Biochemist: Which surface does the nanobody cover on our target, the double-stranded RNA-binding domain of Rhodobacter capsulatus ribonuclease 3?

The target sequence is DPKTALQEWAQARGLPPPRYETLGRDGPDHAPQFRIAVVLASGETEEAQAGSKRNAEQAAAKALLERLER

The starting nanobody is QVQLQESGGGLVQPGGSLRLSCAASGSISSFHFLGWYRQPPGKQREWVATITRAGETYYADSVKGRFAISRDNAKNTVYLQMNDLKPEDTAVYYCNANSVLRQSWGQGTQVTVSS

In silico complex, binder last:
């Protein structure tokens, strides 16, 4: 689970848990698209979009973790 | 761009206390993280404490029980109360404000703990 992995990445470095923010919601009510961003206390961020807040958060966390592990 | 200015550093004996302040030039209410970091002599900057927008507080293990972070949104100010200070707390302390879209750092204030 990318959110758990990102939280563990932060914890291993003594940082607080990542924070997620909804940037916006688009699309019709029956097919919404949520834009979500994640930020670490150290300043790194990523964003993603998905049909639910949970899926968008997972996608943002995955993208950020992939950048951090390069 | 919010500007941050630390104050309250100085020379203190082991076991003493100091209170650091970080004044912001604008609103701090929208930042996800407000925090304190420190850079000991010859070392990399390290995280000390964070307070979230919701008021949750987090501390590095080395300072838990001795330091307390707080905020006053009306005054756009973040505080770090430092108690039971030890020589290893000697460092330049930096205030940081962080959100999805922006990050700001202060210029730092020196804290020296020495006999």
């Amino acid at each position: 689970d990318p959110k758990t992995a990102l939280q563990e990445w932060a914890q291993a470095r003594g940082l607080p848990p990542p924070r997620y923010e909804t940037l916006g919601r688009d699309g019709p009510d029956h097919a919404p698209q949520f834009r979500i961003a994640v930020v670490l206390a150290s300043g790194e961020t990523e964003e993603a979009q998905a049909g639910s807040k949970r899926n968008a958060e997972q996608a943002a966390a995955k993208a950020l973790l992939e950048r951090l592990e390069r | 761009q919010v500007q941050l200015q630390e104050s309250g550093g100085g020379l203190v004996q082991p076991g003493g206390s100091l209170r650091l302040s970080c004044a912001a030039s604008g609103s701090i209410s929208s930042f996800h993280f407000l925090g304190w970091y420190r850079q000991p002599p010859g070392k990399q900057r390290e995280w000390v404490a964070t307070i979230t927008r919701a008021g949750e507080t987090y501390y590095a293990d080395s300072v838990k029980g001795r330091f307390a972070i707080s905020r006053d949104n009306a005054k756009n100010t973040v505080y770090l109360q430092m108690n039971d200070l030890k020589p290893e707390d000697t460092a330049v302390y930096y205030c940081n404000a962080n959100s999805v879209l922006r990050q700001s750092w202060g210029q730092g204030t020196q804290v020296t703990v020495s006999s």

Structural biologist: It covers the loop from G14 to P17, strand residues R19, E21, A37, V39 and L40, and loop residue A41. Numbering is sequential along each chain, with no antibody scheme. All structures here are predictions, and every binding outcome is computed from them rather than measured. Each variant is compared with the template, the best design so far.

Biochemist: What does L to H at position 101, in the binder's CDR3, do?

Structural biologist: Predicted affinity is essentially unchanged. Leucine has no stable contact, and histidine only grazes target E47, while binder N98 loses a hydrogen bond to the target's L40 backbone. The template stays.

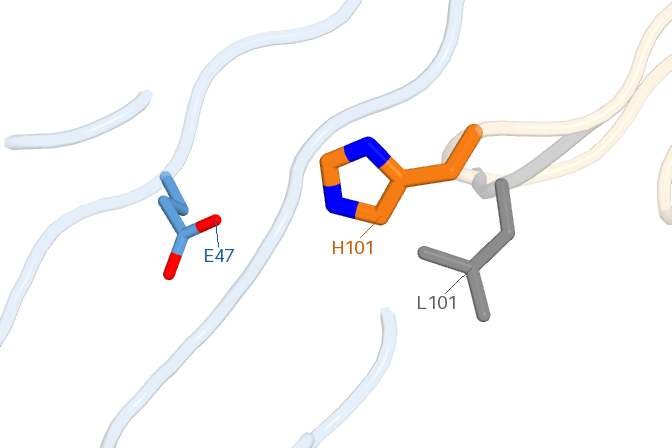
L to H at position 101 near target E47, with the old side chain gray, the new one orange and target residues blue. The close-ups each come from a single predicted structure, whose polar contacts are dashed; only those that persist from model to model count as bonds in the text.

Biochemist: And T to Q at position 52, in CDR2?

Structural biologist: That is a predicted loss. Threonine lightly brushes target R19, but with glutamine the complex cannot be placed reliably. The longer side chain may not fit, so threonine remains.

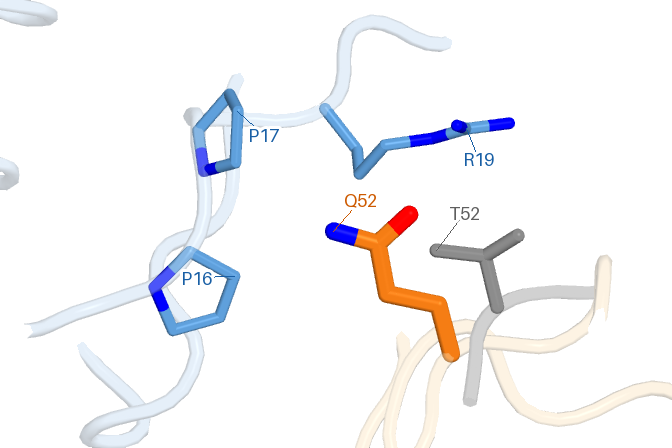
T to Q at position 52, with target P16, P17 and R19.

Biochemist: What about H to Y at position 32 in CDR1, with R to D at position 53 and A to S at position 54 in CDR2?

Structural biologist: Predicted affinity rises, making this the template. Like histidine, Y32 rests against target R19 and V39 and hydrogen-bonds to E21. Binder R53 had no lasting contact, whereas D53 forms a salt bridge with R19, replacing the one from binder E56. S54 just reaches R19, which alanine did not. Binder T52, Y58 and V100 gain packing against P16, L15 and E21, respectively, though N98 loses its L40 bond. Putting an acid near the target's arginine plausibly helps, but no mutation is isolated.

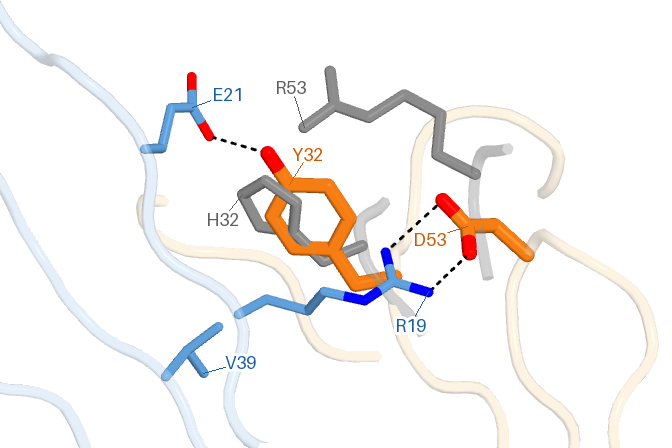
H to Y at position 32 and R to D at position 53, with target R19, E21 and V39.

Biochemist: How about F to Y at position 33 in CDR1, D to S at position 53, and N to L at position 98 in CDR3?

Structural biologist: This variant ranks lower and is dropped. Y33 gains a hydrogen bond to the target's P17 backbone but loses phenylalanine's contact with V39. Serine gives up the R19 salt bridge. L98 trades a hydrogen bond to the A41 backbone for packing against V39 and A41. Elsewhere, binder Y32 gains packing with E21 and T52 leaves P16. The lost bridge is one suspect among several.

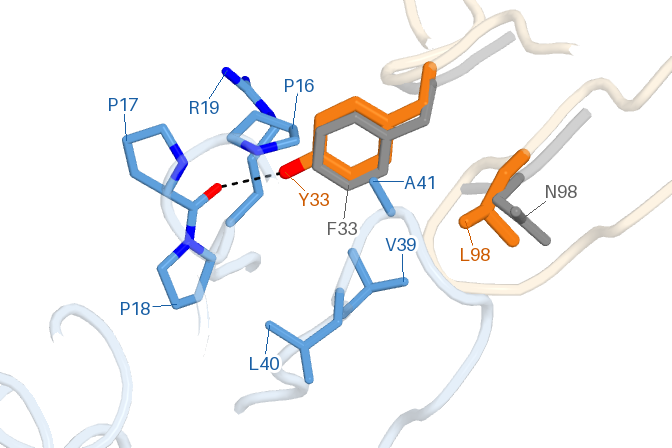
F to Y at position 33 and N to L at position 98, with target residues including P17, V39 and A41.

Biochemist: Take Y to K at position 32.

Structural biologist: Predicted affinity falls, and tyrosine stays. No dependable binding arrangement emerges. Lysine might pair with target E21, but it lacks the ring that lies against R19 and V39, and R19 may repel it.

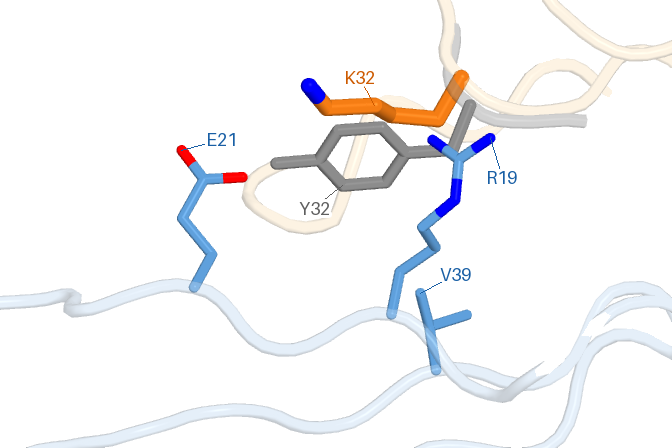
Y to K at position 32, with target R19, E21 and V39.

Biochemist: What of Y to M at position 58, in CDR2?

Structural biologist: It brings a large predicted loss. Tyrosine covers target L15 and P16, and with methionine the binder's placement becomes uncertain. Aromatic rings stack well against proline, which a flexible chain probably cannot reproduce. We keep Y58.

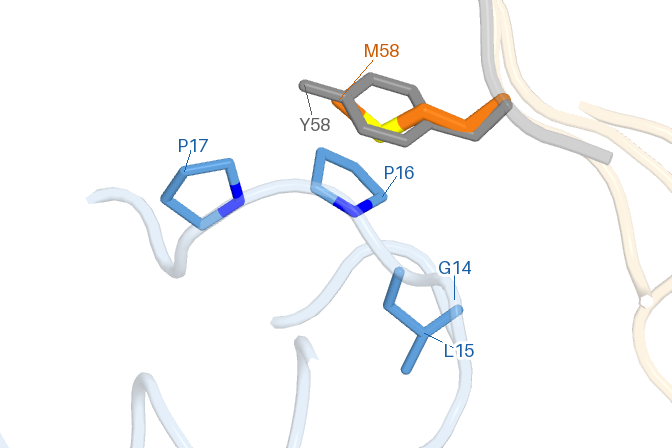
Y to M at position 58, with target G14, L15, P16 and P17.

Biochemist: And L to H at position 101 on the current template?

Structural biologist: Here the predicted effect is positive, and it is carried forward. Leucine only skims target L23, while histidine settles against it. The same mutation was neutral earlier, so its value seems to depend on the CDR1 and CDR2 changes made since.

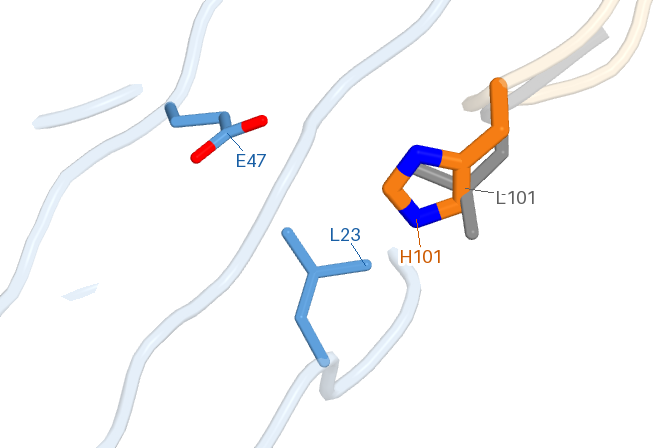
L to H at position 101, with target L23 and E47.

Biochemist: What happens with N to I at position 98?

Structural biologist: Predicted affinity increases, and I98 joins the template. Asparagine's hydrogen bond to the target's A41 backbone gives way to nonpolar contact with A41. Binder Q103 also now lies against target G43 and hydrogen-bonds to its backbone. Together these apparently outweigh the lost bond.

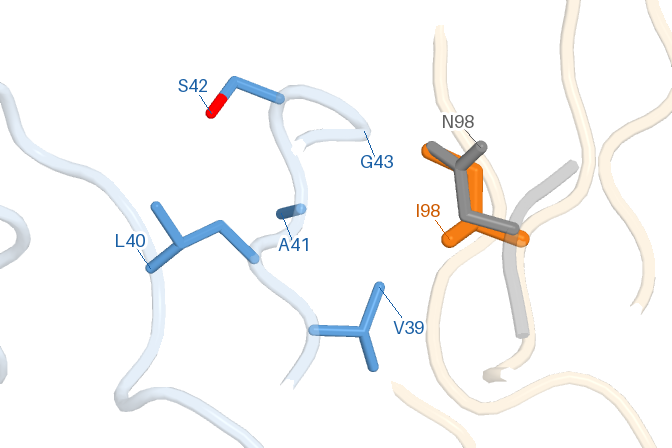
N to I at position 98, with target V39 through G43.

Biochemist: Y to N at position 59, in CDR2?

Structural biologist: The predicted effect is neutral, so the template stands. Tyrosine has only a glancing contact with target G14, and asparagine has nothing stable. Unlike its neighbor Y58, this ring seems dispensable.

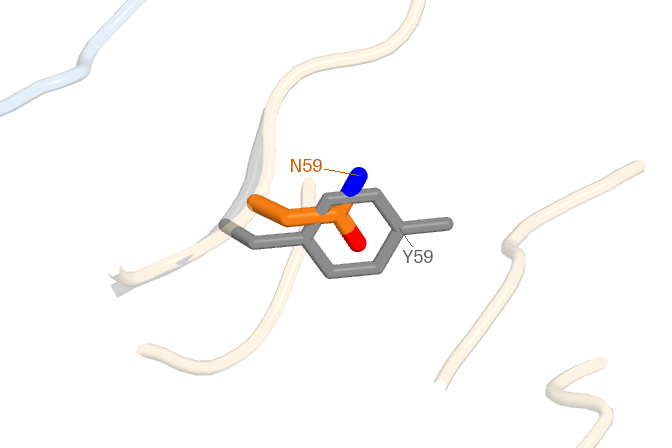
Y to N at position 59, with no target residue close enough to draw.

Biochemist: How does R to E at position 102, in CDR3, fare?

Structural biologist: It ranks about level and is not adopted. Neither side chain engages the target consistently, which may be why reversing the charge matters little.

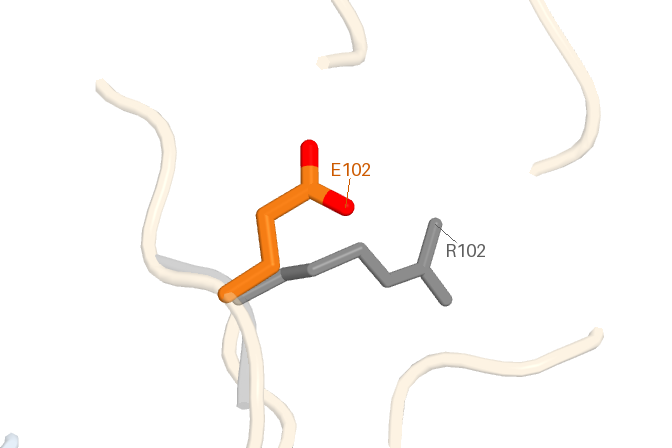
R to E at position 102, with no target residue in drawing range.

Biochemist: And G to D at position 55, in CDR2?

Structural biologist: Predicted affinity holds steady, as does the template. Like glycine, the aspartate finds no regular partner on the target.

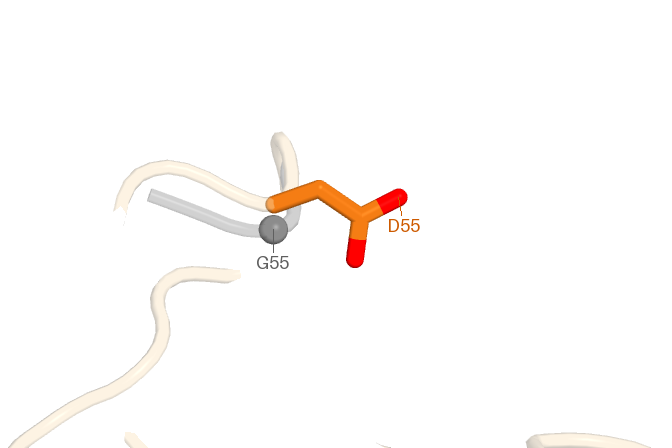
G to D at position 55, shown without nearby target residues.

Biochemist: Consider Y to F at position 32, D to R at position 53, and H to L at position 101.

Structural biologist: Predicted affinity decreases sharply, so all are discarded. F32 still lies against target R19 and V39, and now E21, but has no hydroxyl to hydrogen-bond to E21. R53 loses the salt bridge and puts a positive charge near R19. L101 loses the L23 contact. Their shares of the loss cannot be separated.

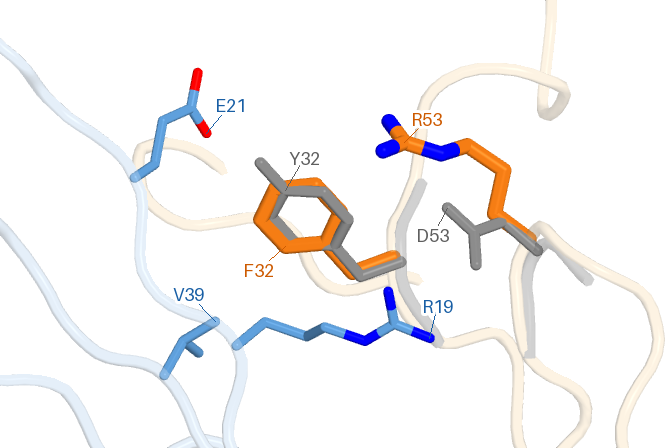
Y to F at position 32 and D to R at position 53, with target R19, E21 and V39.

Biochemist: What about S to R at position 30, in CDR1?

Structural biologist: There is no clear predicted gain or loss. Neither residue makes lasting contact with the target, and the template is unchanged.

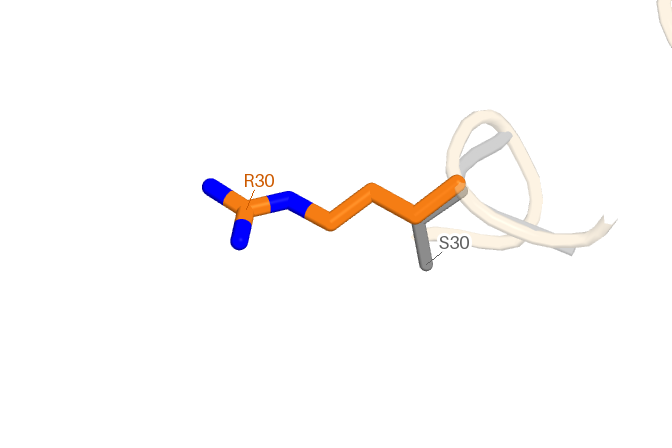
S to R at position 30, with no target residue near enough to show.

Biochemist: Suppose we combine S to R at position 30, G to D at position 55, and R to E at position 102.

Structural biologist: The combination ranks higher and becomes the template, although each mutation alone was neutral. None of these positions contacts the target steadily, before or after. Instead, binder T52 gains a hydrogen bond to target R19, and H101 gains one to E21. The loops may shift subtly, but the contacts do not show why the combination is needed.

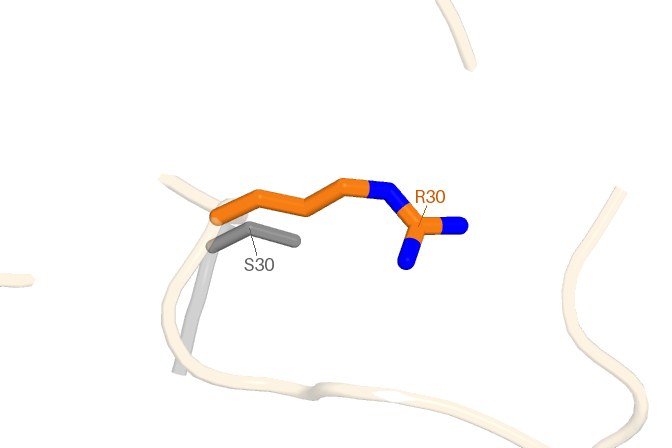
S to R at position 30 in the combined variant, with no target residue in drawing range.

Biochemist: And F to D at position 33?

Structural biologist: The predicted effect is strongly negative, with no trustworthy model of the complex. Phenylalanine nestles among target P16, R19, V39, L40 and A41. Aspartate probably leaves this largely nonpolar patch unfilled and is costly to bury. F33 stays.

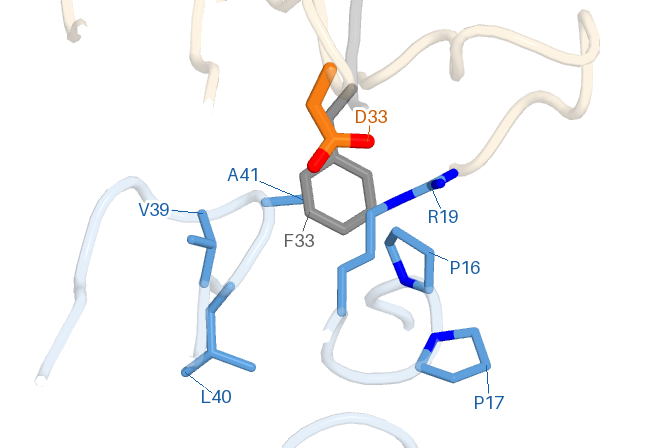
F to D at position 33, with target residues including P16, R19, V39 and A41.

Biochemist: What does S to E at position 54 do?

Structural biologist: Predicted affinity stays about the same, so serine remains. Both residues only brush target R19. The added acid forms no salt bridge, perhaps because binder D53 already occupies that role.

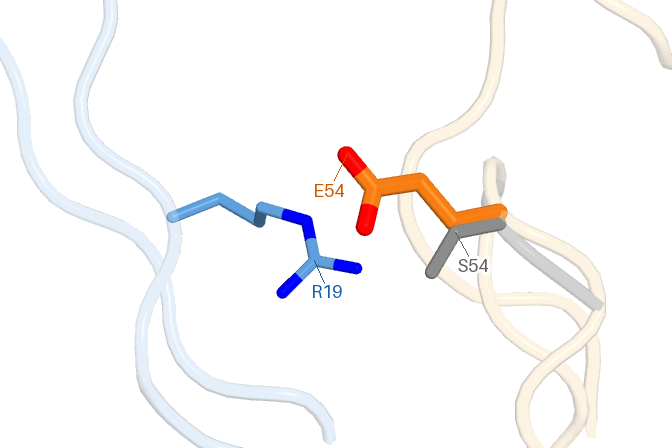
S to E at position 54, with target R19.

Biochemist: Which design comes out best overall?

Structural biologist: The template that adds R30, D55 and E102 to Y32, D53, S54, I98 and H101. It ranks far higher than the start, with a confidently predicted interface.

Its sequence is QVQLQESGGGLVQPGGSLRLSCAASGSISRFYFLGWYRQPPGKQREWVATITDSDETYYADSVKGRFAISRDNAKNTVYLQMNDLKPEDTAVYYCNAISVHEQSWGQGTQVTVSS

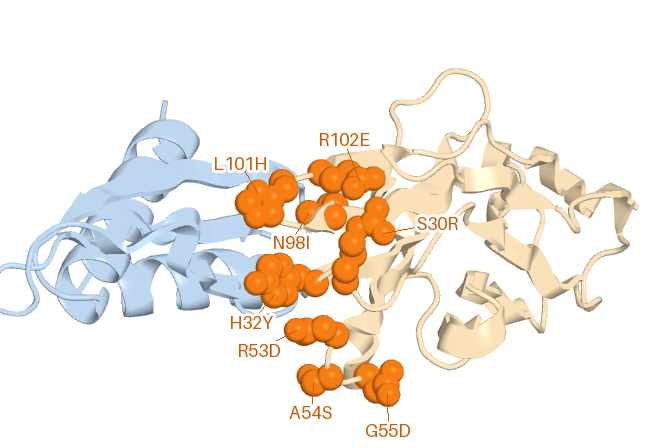
The whole final complex, with the target pale blue, the binder pale orange and side chains that differ from the start as orange spheres.

Biochemist: So what does this target want from a binder?

Structural biologist: The predictions favor aromatic rings over its nonpolar surface: binder F33 between P16 and V39, and Y58 on L15 and P16. For target R19 and E21, they favor a ring with a hydrogen-bond donor at binder position 32, a compact threonine at 52, an acid at 53 and histidine at 101. Nonpolar I98 suits target A41, letting Q103 reach G43. Binder Y37, W47, T50 and V100 complete the interface but are untested. R30, D55 and E102 are favored only in combination.

The predictions argue against lysine at 32, aspartate at 33, glutamine at 52 and methionine at 58. Losing the acid at 53 also looks unfavorable, though that is only seen alongside other mutations.